# Reviewing mutations in a minibinder against TIM50

The site on TIM50, a subunit of the mitochondrial import inner membrane translocase, poses a mixed chemical problem. A proline-rich loop carries tyrosines beside charged residues, while neighbouring helices and loops offer greasy side chains, polar amides and exposed backbone. A binder has to cover the nonpolar surface without burying polar groups that then lack a partner.

Target sequence: MIIEPTSPKLLPEPLKEPYYQPPYTLVLELTDVLLHPEWSLATGWRFKKRPGIEYLFQQLAPLYEIVIFTAETGMTAYPLIDSIDPQGFVMYRLFRDATRYMEGHHVKDVSCLNRDTSKVIVVDCKREAFSLQPFNGMALRKWDGNSDDRTLYDLAAFLKTIAISGVEDVRTVLENYAHEDDPIEAFKRRQAQLAQEEEQRLAELSKQKKQGLSLGSIAGRFWSRSKQQ

Starting minibinder, 88 residues: GDAFADLSKEELIRLAKRNKLNMKAFKKLIDSSEDDEVARKVFIKLYKKASKNEKRIRKFADKLDDDDDDGGSSLKALKKKIKAILKQ

Folding the sequences together gives this model.
């Protein structure tokens, strides 16, 4: 019997002046998201680092409070986090003992983070890890250790888009990806479609404006994309 | 009441390091957002906030040895440490 009561406040209060508190909270798993365990005769067990970890942290740390929340024990995870985050972008570390064990899974209960749940995004490769708040999470495909993987760069783009847009409730965005087998590919496809639609709209406006010279048509083209999205 | 006065030495060092890290990260975001004016404006605003906070930390650090009661070489060491962090 190893069900621990989860603390109702897994994180301390959000930072106040003079500290900067990022507007969103990003909860990241380690295994199969950032790290891939490998065995070899030469080295025994070790964890391979996914391409783009430092890029992800540098791009997101000013916009997201980065929290590692892993189903690994602290003994396993602590030195791994030190290895992937030498600059200290990760603000907090939570381990297996902070999870809720339910139906064979270590569940990350977002309601216990002491954060506004409308601003929390959980990234894991297991949907079960955020089953208590399904729309606070995004389930990535498990990383297989491939060194050509570009997923973390696309994840950074997705999360930056949310933060730059000033999304009031991240759950409304994440709900749109809840049933995608590959939510990163879905994001990329949707962004490409939006870019194509904007190109068509600008081309149509340009045709309409060619019949009368107007300074307003130039200003319209410059403003249309950022204001409408 | 200065909010910095309630911080331990370790907390003040951590604050300075975090703020410098944020400024560097925002600077990189600004430099990489040349073709997205909305994003660039957001990052510039956040950079300015972090820059203002660096000035607050520096002003507080400057006061650490303004006291005629020279009560501790540890305050001079703290001042030097904070100043070094802010110069990175």
């Amino acid at each position: 019997m190893i069900i621990e009561p989860t603390s109702p406040k897994l994180l301390p209060e959000p930072l106040k002046e003079p500290y900067y508190q990022p507007p969103y909270t990003l909860v990241l798993e380690l295994t199969d998201v950032l790290l891939h365990p490998e065995w070899s005769l030469a080295t025994g067990w070790r964890f391979k680092k996914r391409p783009g970890i430092e890029y992800l942290f540098q791009q997101l740390a000013p916009l997201y409070e980065i929290v590692i929340f892993t189903a690994e024990t602290g003994m396993t995870a602590y030195p791994l986090i030190d290895s992937i985050d030498p600059q200290g972008f990760v603000m907090y570390r939570l381990f297996r003992d902070a999870t809720r064990y339910m139906e064979g899974h270590h569940v990350k209960d977002v309601s216990c983070l002491n954060r506004d749940t409308s601003k929390v995004i959980v990234v894991d490769c297991k949907r079960e890890a955020f089953s208590l708040q399904p729309f606070n999470g995004m389930a990535l495909r498990k990383w297989d250790g491939n060194s050509d993987d570009r997923t973390l760069y696309d994840l950074a783009a997705f999360l930056k888009t949310i933060a730059i847009s000033g999304v009031e409730d991240v759950r409304t965005v994440l709900e749109n990806y809840a049933h995608e087998d590959d939510p990163i590919e879905a994001f990329k496809r949707r962004q490409a479609q939006l870019a194509q639609e904007e190109e068509q709209r600008l081309a149509e406006l340009s045709k309409q404006k060619k019949q009368g010279l107007s300074l307003g048509s130039i200003a319209g083209r410059f403003w249309s994309r950022s204001k409408q999205q | 009441g200065d909010a910095f006065a309630d911080l331990s030495k370790e907390e003040l060092i951590r604050l300075a390091k975090r703020n410098k890290l944020n400024m560097k990260a925002f600077k990189k975001l600004i430099d990489s957002s040349e073709d997205d004016e909305v994003a660039r404006k957001v990052f510039i605003k956040l950079y300015k906030k972090a820059s203002k906070n660096e000035k607050r930390i520096r002003k507080f650090a400057d006061k650490l040895d303004d006291d005629d009661d020279d009560g501790g070489s540890s305050l001079k060491a703290l001042k030097k440490k904070i100043k070094a962090i802010l110069k990175q």

All structures and effects on binding described here come from computational prediction, and none from a laboratory test. Each candidate is made by mutating the incumbent, the best binder design so far, and is judged against it.

## Candidate 1: E11D, L15Y, L21T and N53D

In the binder's first helix, Glu11 has no steady contact, Leu15 rests on target Tyr19, and Leu21 lies against target Gln87 and Phe89. Asn53, in its second helix, hydrogen-bonds to the backbone of target Pro18. Swapped into the incumbent, these mutations are predicted to impair binding severely.

The variant cannot be placed on the target with confidence. Disturbing several contacts together may be the cause, but no single mutation can be blamed. The starting design remains the incumbent.

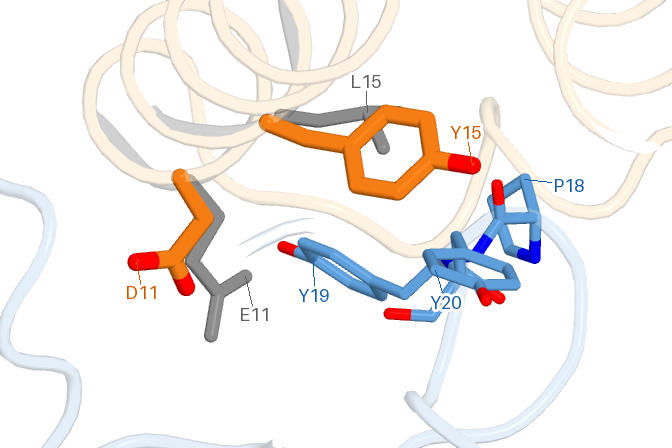
L15Y and E11D, laid onto the earlier pose near target Pro18, Tyr19 and Tyr20, with old side chains gray, new ones orange and target residues blue. The close-ups each come from a single predicted structure, whose polar contacts are dashed; some don't hold up in repeat predictions, and the text doesn't count them.

## Candidate 2: L7M, E11K, L21P and F26Y

Leu7, in the binder's opening loop, touches target Tyr19. In the first helix, Glu11 is free, Leu21 meets target Gln87 and Phe89, and Phe26 meets target Tyr20 and Pro62. With these mutations, the modelled binder appears to bind far less tightly.

No reliable pose emerges. Proline lacks the amide hydrogen that a helix uses, so L21P is a reasonable suspect, though it is not tested alone. The mutations are dropped.

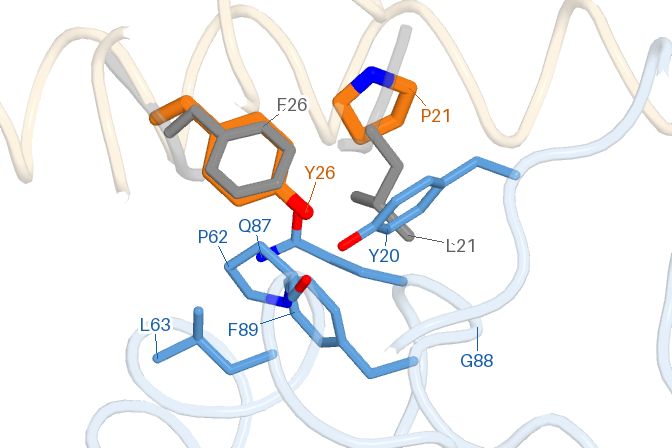
F26Y and L21P, laid onto the earlier pose near target Tyr20, Pro62, Gln87 and Phe89.

## Candidate 3: A50V

Ala50 sits in the binder's second helix and makes no steady contact with the target. Provided A50V is present, the binder's hold is expected to tighten greatly.

Val50 reaches target Tyr20. Its added methyl groups probably fill space beside the aromatic ring that alanine leaves open, burying nonpolar surface. The gain belongs to this mutation alone, and the candidate becomes the incumbent.

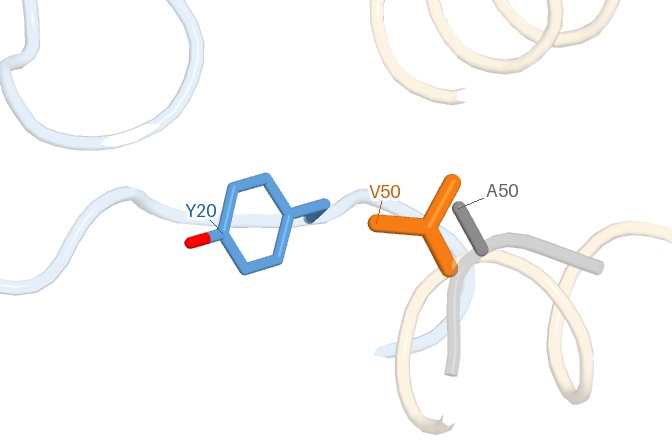
A50V beside target Tyr20.

## Candidate 4: A3Q and F4L

Ala3 and Phe4, in the binder's opening loop, both lean on target Pro18. The A3Q and F4L variant is predicted to bind more avidly than the incumbent.

Gln3 hydrogen-bonds to the backbone of target Lys16 and Glu17 and touches Lys16 and Tyr19, while binder Leu4 settles on that same tyrosine. Binder Asp2 gains a hydrogen bond to target Tyr19, and binder Arg56 meets this residue as binder Leu15 leaves it. The salt bridge to target Glu17 passes from binder Arg56 to Lys49.

Glutamine's amide plausibly suits the exposed loop backbone, but the two mutations cannot be credited separately. Both are carried forward.

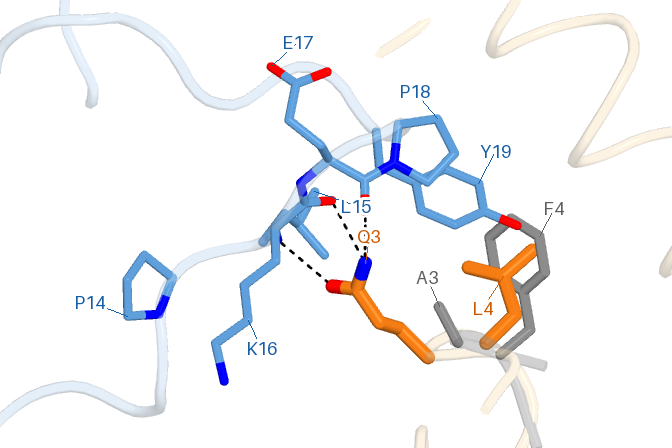
A3Q and F4L, with the old binder laid onto the new pose beside target Pro14 through Tyr19.

## Candidate 5: L21M

Binder Leu21 now rests against target Phe89. Computed affinity after L21M stands about level with that of the incumbent.

Met21 keeps that contact and adds target Gly88. One flexible hydrophobic side chain seems able to stand in for leucine here, with no clear benefit from its reach. Leu21 stays.

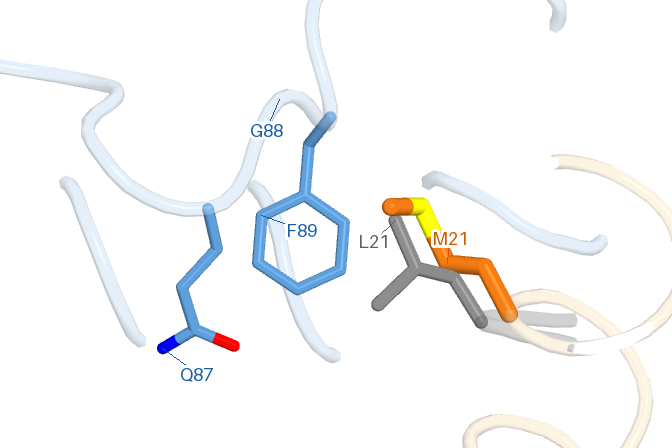
L21M beside target Gln87, Gly88 and Phe89.

## Candidate 6: N22I and L29V

In the binder's first helix, Asn22 lies on target Pro62, and Leu29 only grazes target Gln59, Pro62, Leu63 and Lys160. Once N22I and L29V are introduced, the design is modelled as neither a clearly tighter nor a weaker binder.

Val29 sits against target Gln59 and Pro62, whereas Ile22 merely brushes target Ala61 and Pro62. Elsewhere, binder Leu21 gains target Gln87 and Gly88, and binder Gln3 loses its bond to the target's Glu17 backbone. Small gains and losses may cancel. Neither mutation is kept.

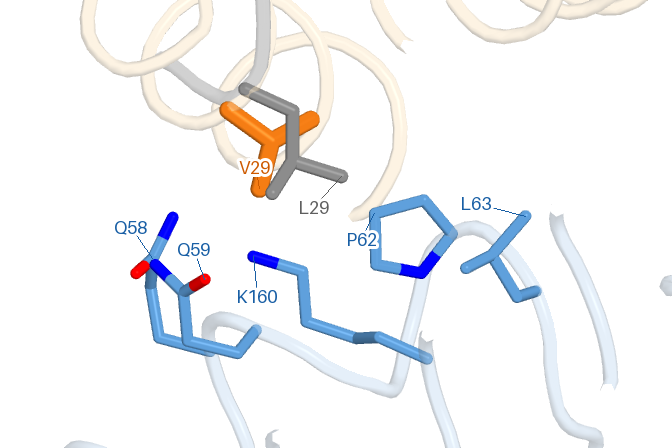
L29V beside target Gln59, Pro62, Leu63 and Lys160.

## Candidate 7: R18N and L29F

Arg18, in the binder's first helix, hydrogen-bonds to the backbone of target Gly88 and Phe89 and lies along Phe89 and Met91. Binder Leu29 has its light contacts around target Pro62. Swapped into the incumbent, the pair impairs predicted binding.

Asn18 retains only target Met91, while Phe29 presses on target Gln59, Pro62 and Lys160. Binder Gln3 also changes partners. Asparagine is probably too short to reach the backbone that arginine holds, although its effect is not isolated. The incumbent stands.

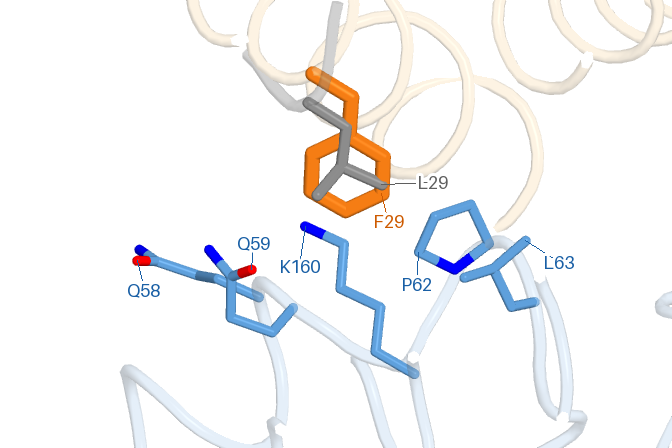
L29F beside target Gln59, Pro62 and Lys160.

## Candidate 8: R14N and L46I

Arg14, in the binder's first helix, has no steady partner, and Leu46, in the second, touches target Tyr20. With R14N and L46I, the binder appears in the prediction to bind less tightly.

Asn14 is likewise free, Ile46 still touches target Tyr20, and a little packing is gained elsewhere, so the contacts do not explain the loss. Both new residues favor helices less than those they replace, which might contribute. The pair is discarded.

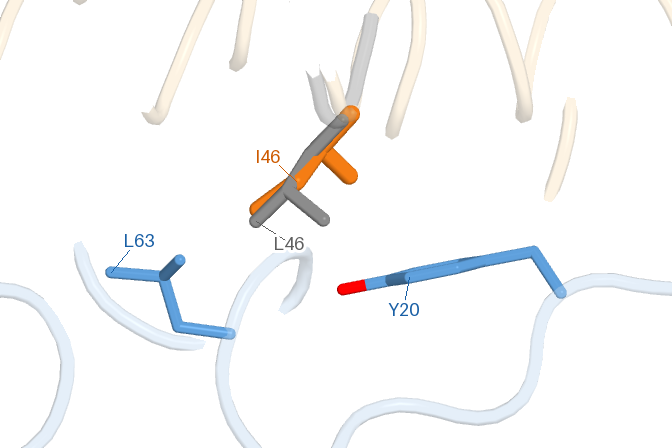
L46I beside target Tyr20 and Leu63.

## Candidate 9: L21E, V38L, A39G and K49N

Binder Leu21 contacts target Phe89. In the second helix, Val38 grazes target Ile164 and Ala39 sits against it, while Lys49 pairs with target Glu17 and lies on Tyr20. Provided all four mutations are present, the binder's hold is expected to loosen greatly.

The pose is too uncertain for new contacts to be read. A charge at a greasy contact, a glycine within a helix and the removal of a salt-bridging lysine are all possible causes. None of the mutations is retained.

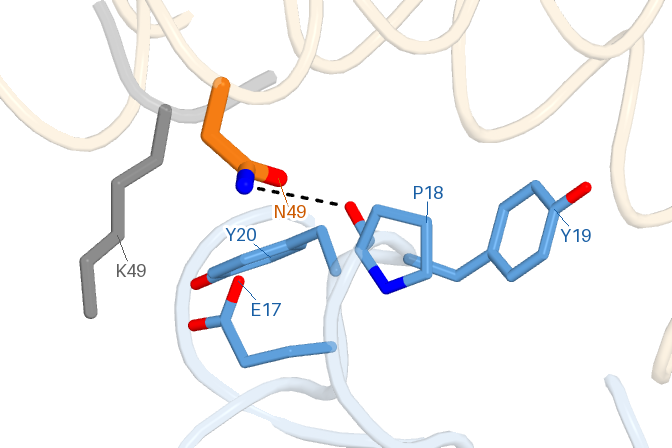
K49N with target Glu17, Pro18, Tyr19 and Tyr20.

## Candidate 10: D2H

Asp2, in the binder's opening loop, hydrogen-bonds to target Tyr19. The D2H variant is predicted to bind less avidly than the incumbent.

His2 loses that bond and only skims target Glu17, and binder Gln3 lets go of the Glu17 backbone. A carboxylate is a good acceptor for a tyrosine hydroxyl, and that pairing may also steady the neighbouring residue. Asp2 stays.

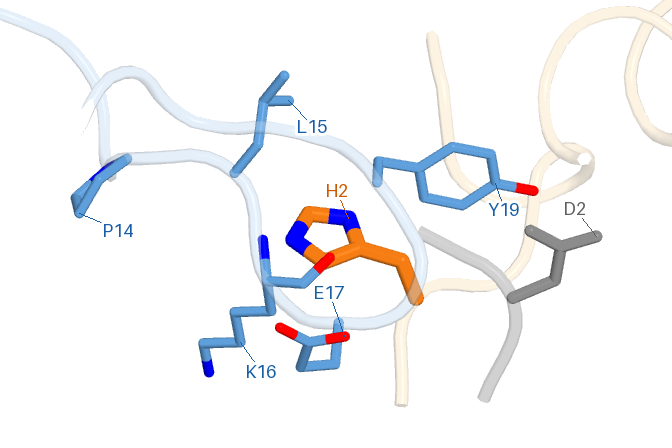
D2H beside target Lys16, Glu17 and Tyr19.

## Candidate 11: L29V and K49E

Binder Leu29 lightly touches the patch around target Pro62, and binder Lys49 forms a salt bridge with target Glu17 while resting on Tyr20. Computed affinity after L29V and K49E stands far below that of the incumbent.

Val29 contacts only target Gln59. Glu49 has no salt bridge and scarcely reaches target Tyr20. Since L29V is tolerated alongside N22I in candidate 6, the charge reversal is the likelier cause, presumably turning attraction to target Glu17 into repulsion. The incumbent is unchanged.

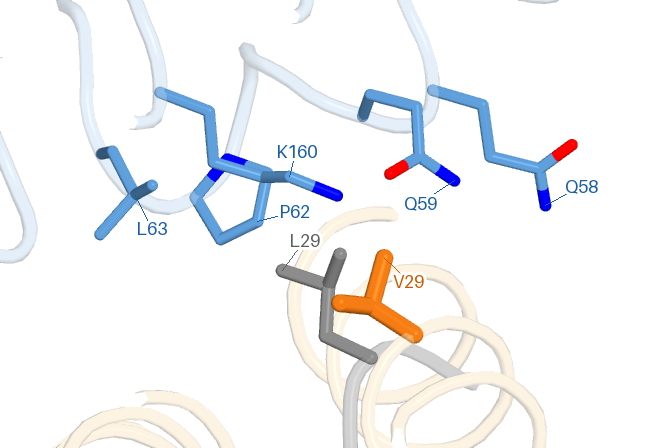
L29V with target Gln58, Gln59 and Pro62.

## Candidate 12: L29M

Here binder Leu29, with its glancing contacts to target Gln59, Pro62, Leu63 and Lys160, changes alone. Once L29M is introduced, the design is predicted to become a weaker binder.

Met29 lies more firmly on target Gln59 and Pro62, but binder Lys28 loses its contact with target Gln58. That loss, or the cost of ordering a flexible methionine, may outweigh the closer fit. The mutation is not kept.

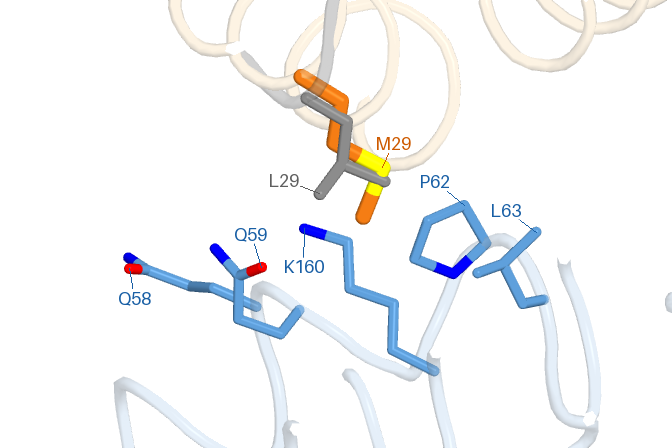
L29M beside target Gln58, Gln59 and Pro62.

## Candidate 13: F26L, L29F, R56A and K79A

Binder Phe26 covers target Tyr20, Pro62 and Leu63, a helical turn from the loosely engaged Leu29. Arg56, in the binder's second helix, lies on target Pro18 and Tyr19, and Lys79, in its third, has no steady contact. Swapped into the incumbent, the set boosts predicted binding.

Leu26 keeps only target Pro62, while Phe29 engages target Gln59, Pro62 and Lys160. Ala56 preserves arginine's contacts, and Ala79 remains free. Binder Asp2 adds packing on target Tyr19, and binder Gln3 trades its backbone bond to target Glu17 for one to Pro14. Binder Lys28 again leaves target Gln58, so that loss need not be decisive.

Phe29 makes the same contacts in candidate 7, which fares worse, so context seems to matter. Perhaps the smaller Leu26 makes room for the ring, or keeping binder Arg18 lets a benefit show. No mutation is isolated, and all four enter the incumbent.

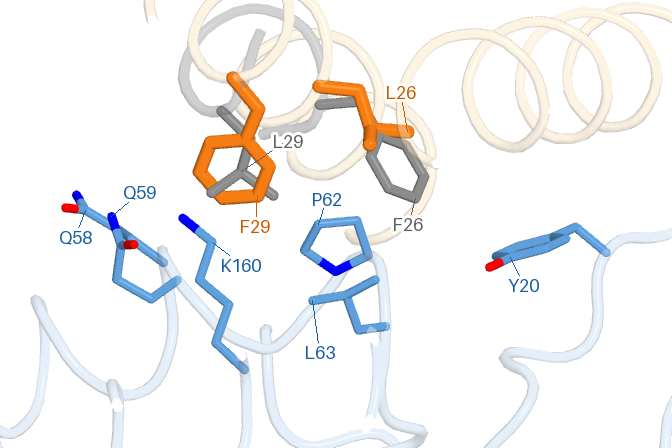
L29F and F26L beside target Tyr20, Gln59, Pro62, Leu63 and Lys160.

## Candidate 14: N53S

Binder Asn53 now touches target Tyr19 and Tyr20 and hydrogen-bonds to the Tyr20 backbone. With N53S, the modelled binder appears to bind about as tightly.

Ser53 reproduces these contacts, suggesting that either small polar side chain can do the job. Binder Arg14 loses a hydrogen bond to the backbone of target Met91 without evident cost. Asn53 stays.

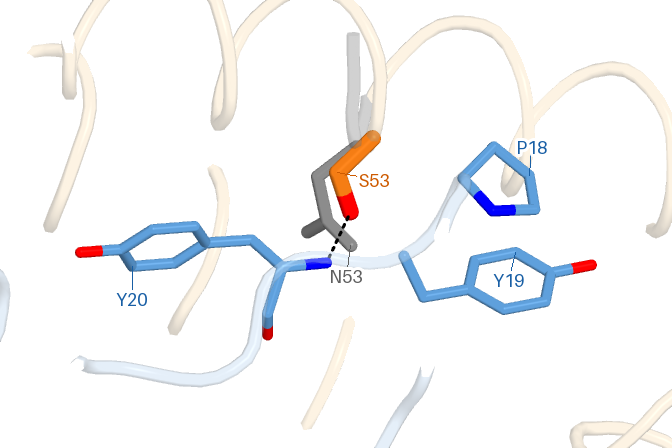
N53S beside target Pro18, Tyr19 and Tyr20.

## Candidate 15: E11D

In the incumbent, binder Glu11 rests against target Tyr92. Predicted affinity after E11D stands roughly level with that of the incumbent.

The shorter Asp11 only brushes target Met91 and Tyr92. Binder Arg14 loses its bond to target Met91, while binder Leu15 gains contact with the target's own Leu15. Glutamate's extra reach seems to matter little, and the mutation is not adopted.

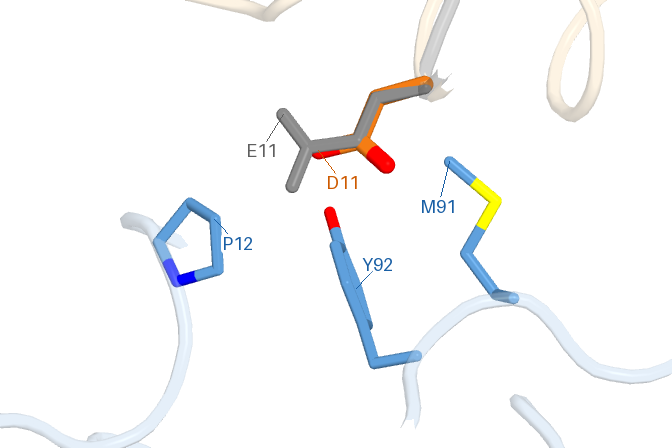
E11D beside target Pro12, Met91 and Tyr92.

## The resulting design

The best design overall is candidate 13, which carries A3Q, F4L, F26L, L29F, A50V, R56A and K79A. It is predicted to bind far better than the starting design, and its interface is modelled with confidence.

Final sequence: GDQLADLSKEELIRLAKRNKLNMKALKKFIDSSEDDEVARKVFIKLYKKVSKNEKAIRKFADKLDDDDDDGGSSLKALAKKIKAILKQ

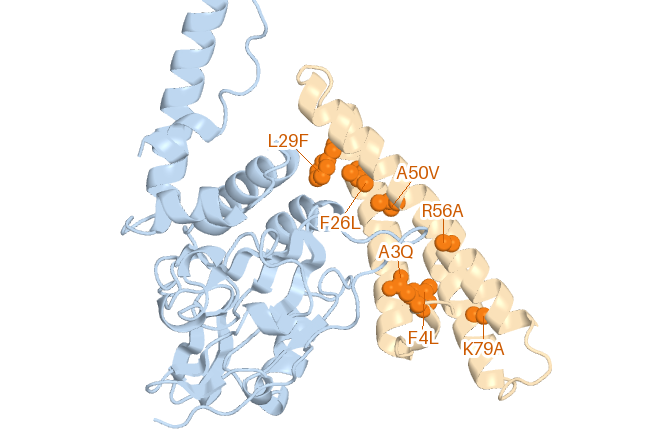
The whole final complex, with the target pale blue, the binder pale orange and side chains that differ from the start shown as orange spheres.

## What this target wants from a binder

The predictions favor a binder that closes around target Tyr19 and Tyr20. The clearest evidence is for a compact hydrophobic valine at binder position 50, which joins Leu46, Lys49 and Asn53 against target Tyr20. Binder position 53 accepts asparagine or serine, either of which bonds to the target backbone. Binder Leu4, Ala56 and Ile57 give target Tyr19 nonpolar neighbours, while aspartate at position 2 hydrogen-bonds to it and glutamine at position 3 engages the nearby backbone. Positive charge near target Glu17 also appears favored: binder Lys49 supplies the salt bridge in earlier designs, and Lys52 does so in the final one.

Elsewhere, the favored contacts are mostly hydrophobic. Leucine or methionine at binder position 21 meets target Phe89, and binder Ala39 and Phe43 cover target Ile164. Binder Leu26 and Phe29 sit on target Pro62, though they are supported only as part of a larger set, and closer contact at position 29 is not enough by itself.

The predictions argue directly against histidine at binder position 2 and methionine at 29. Less directly, because other mutations accompany them, they warn against reversing the charge at 49, shortening Arg18, placing a polar or charged residue at 21, and putting proline or glycine into the helices that face the target.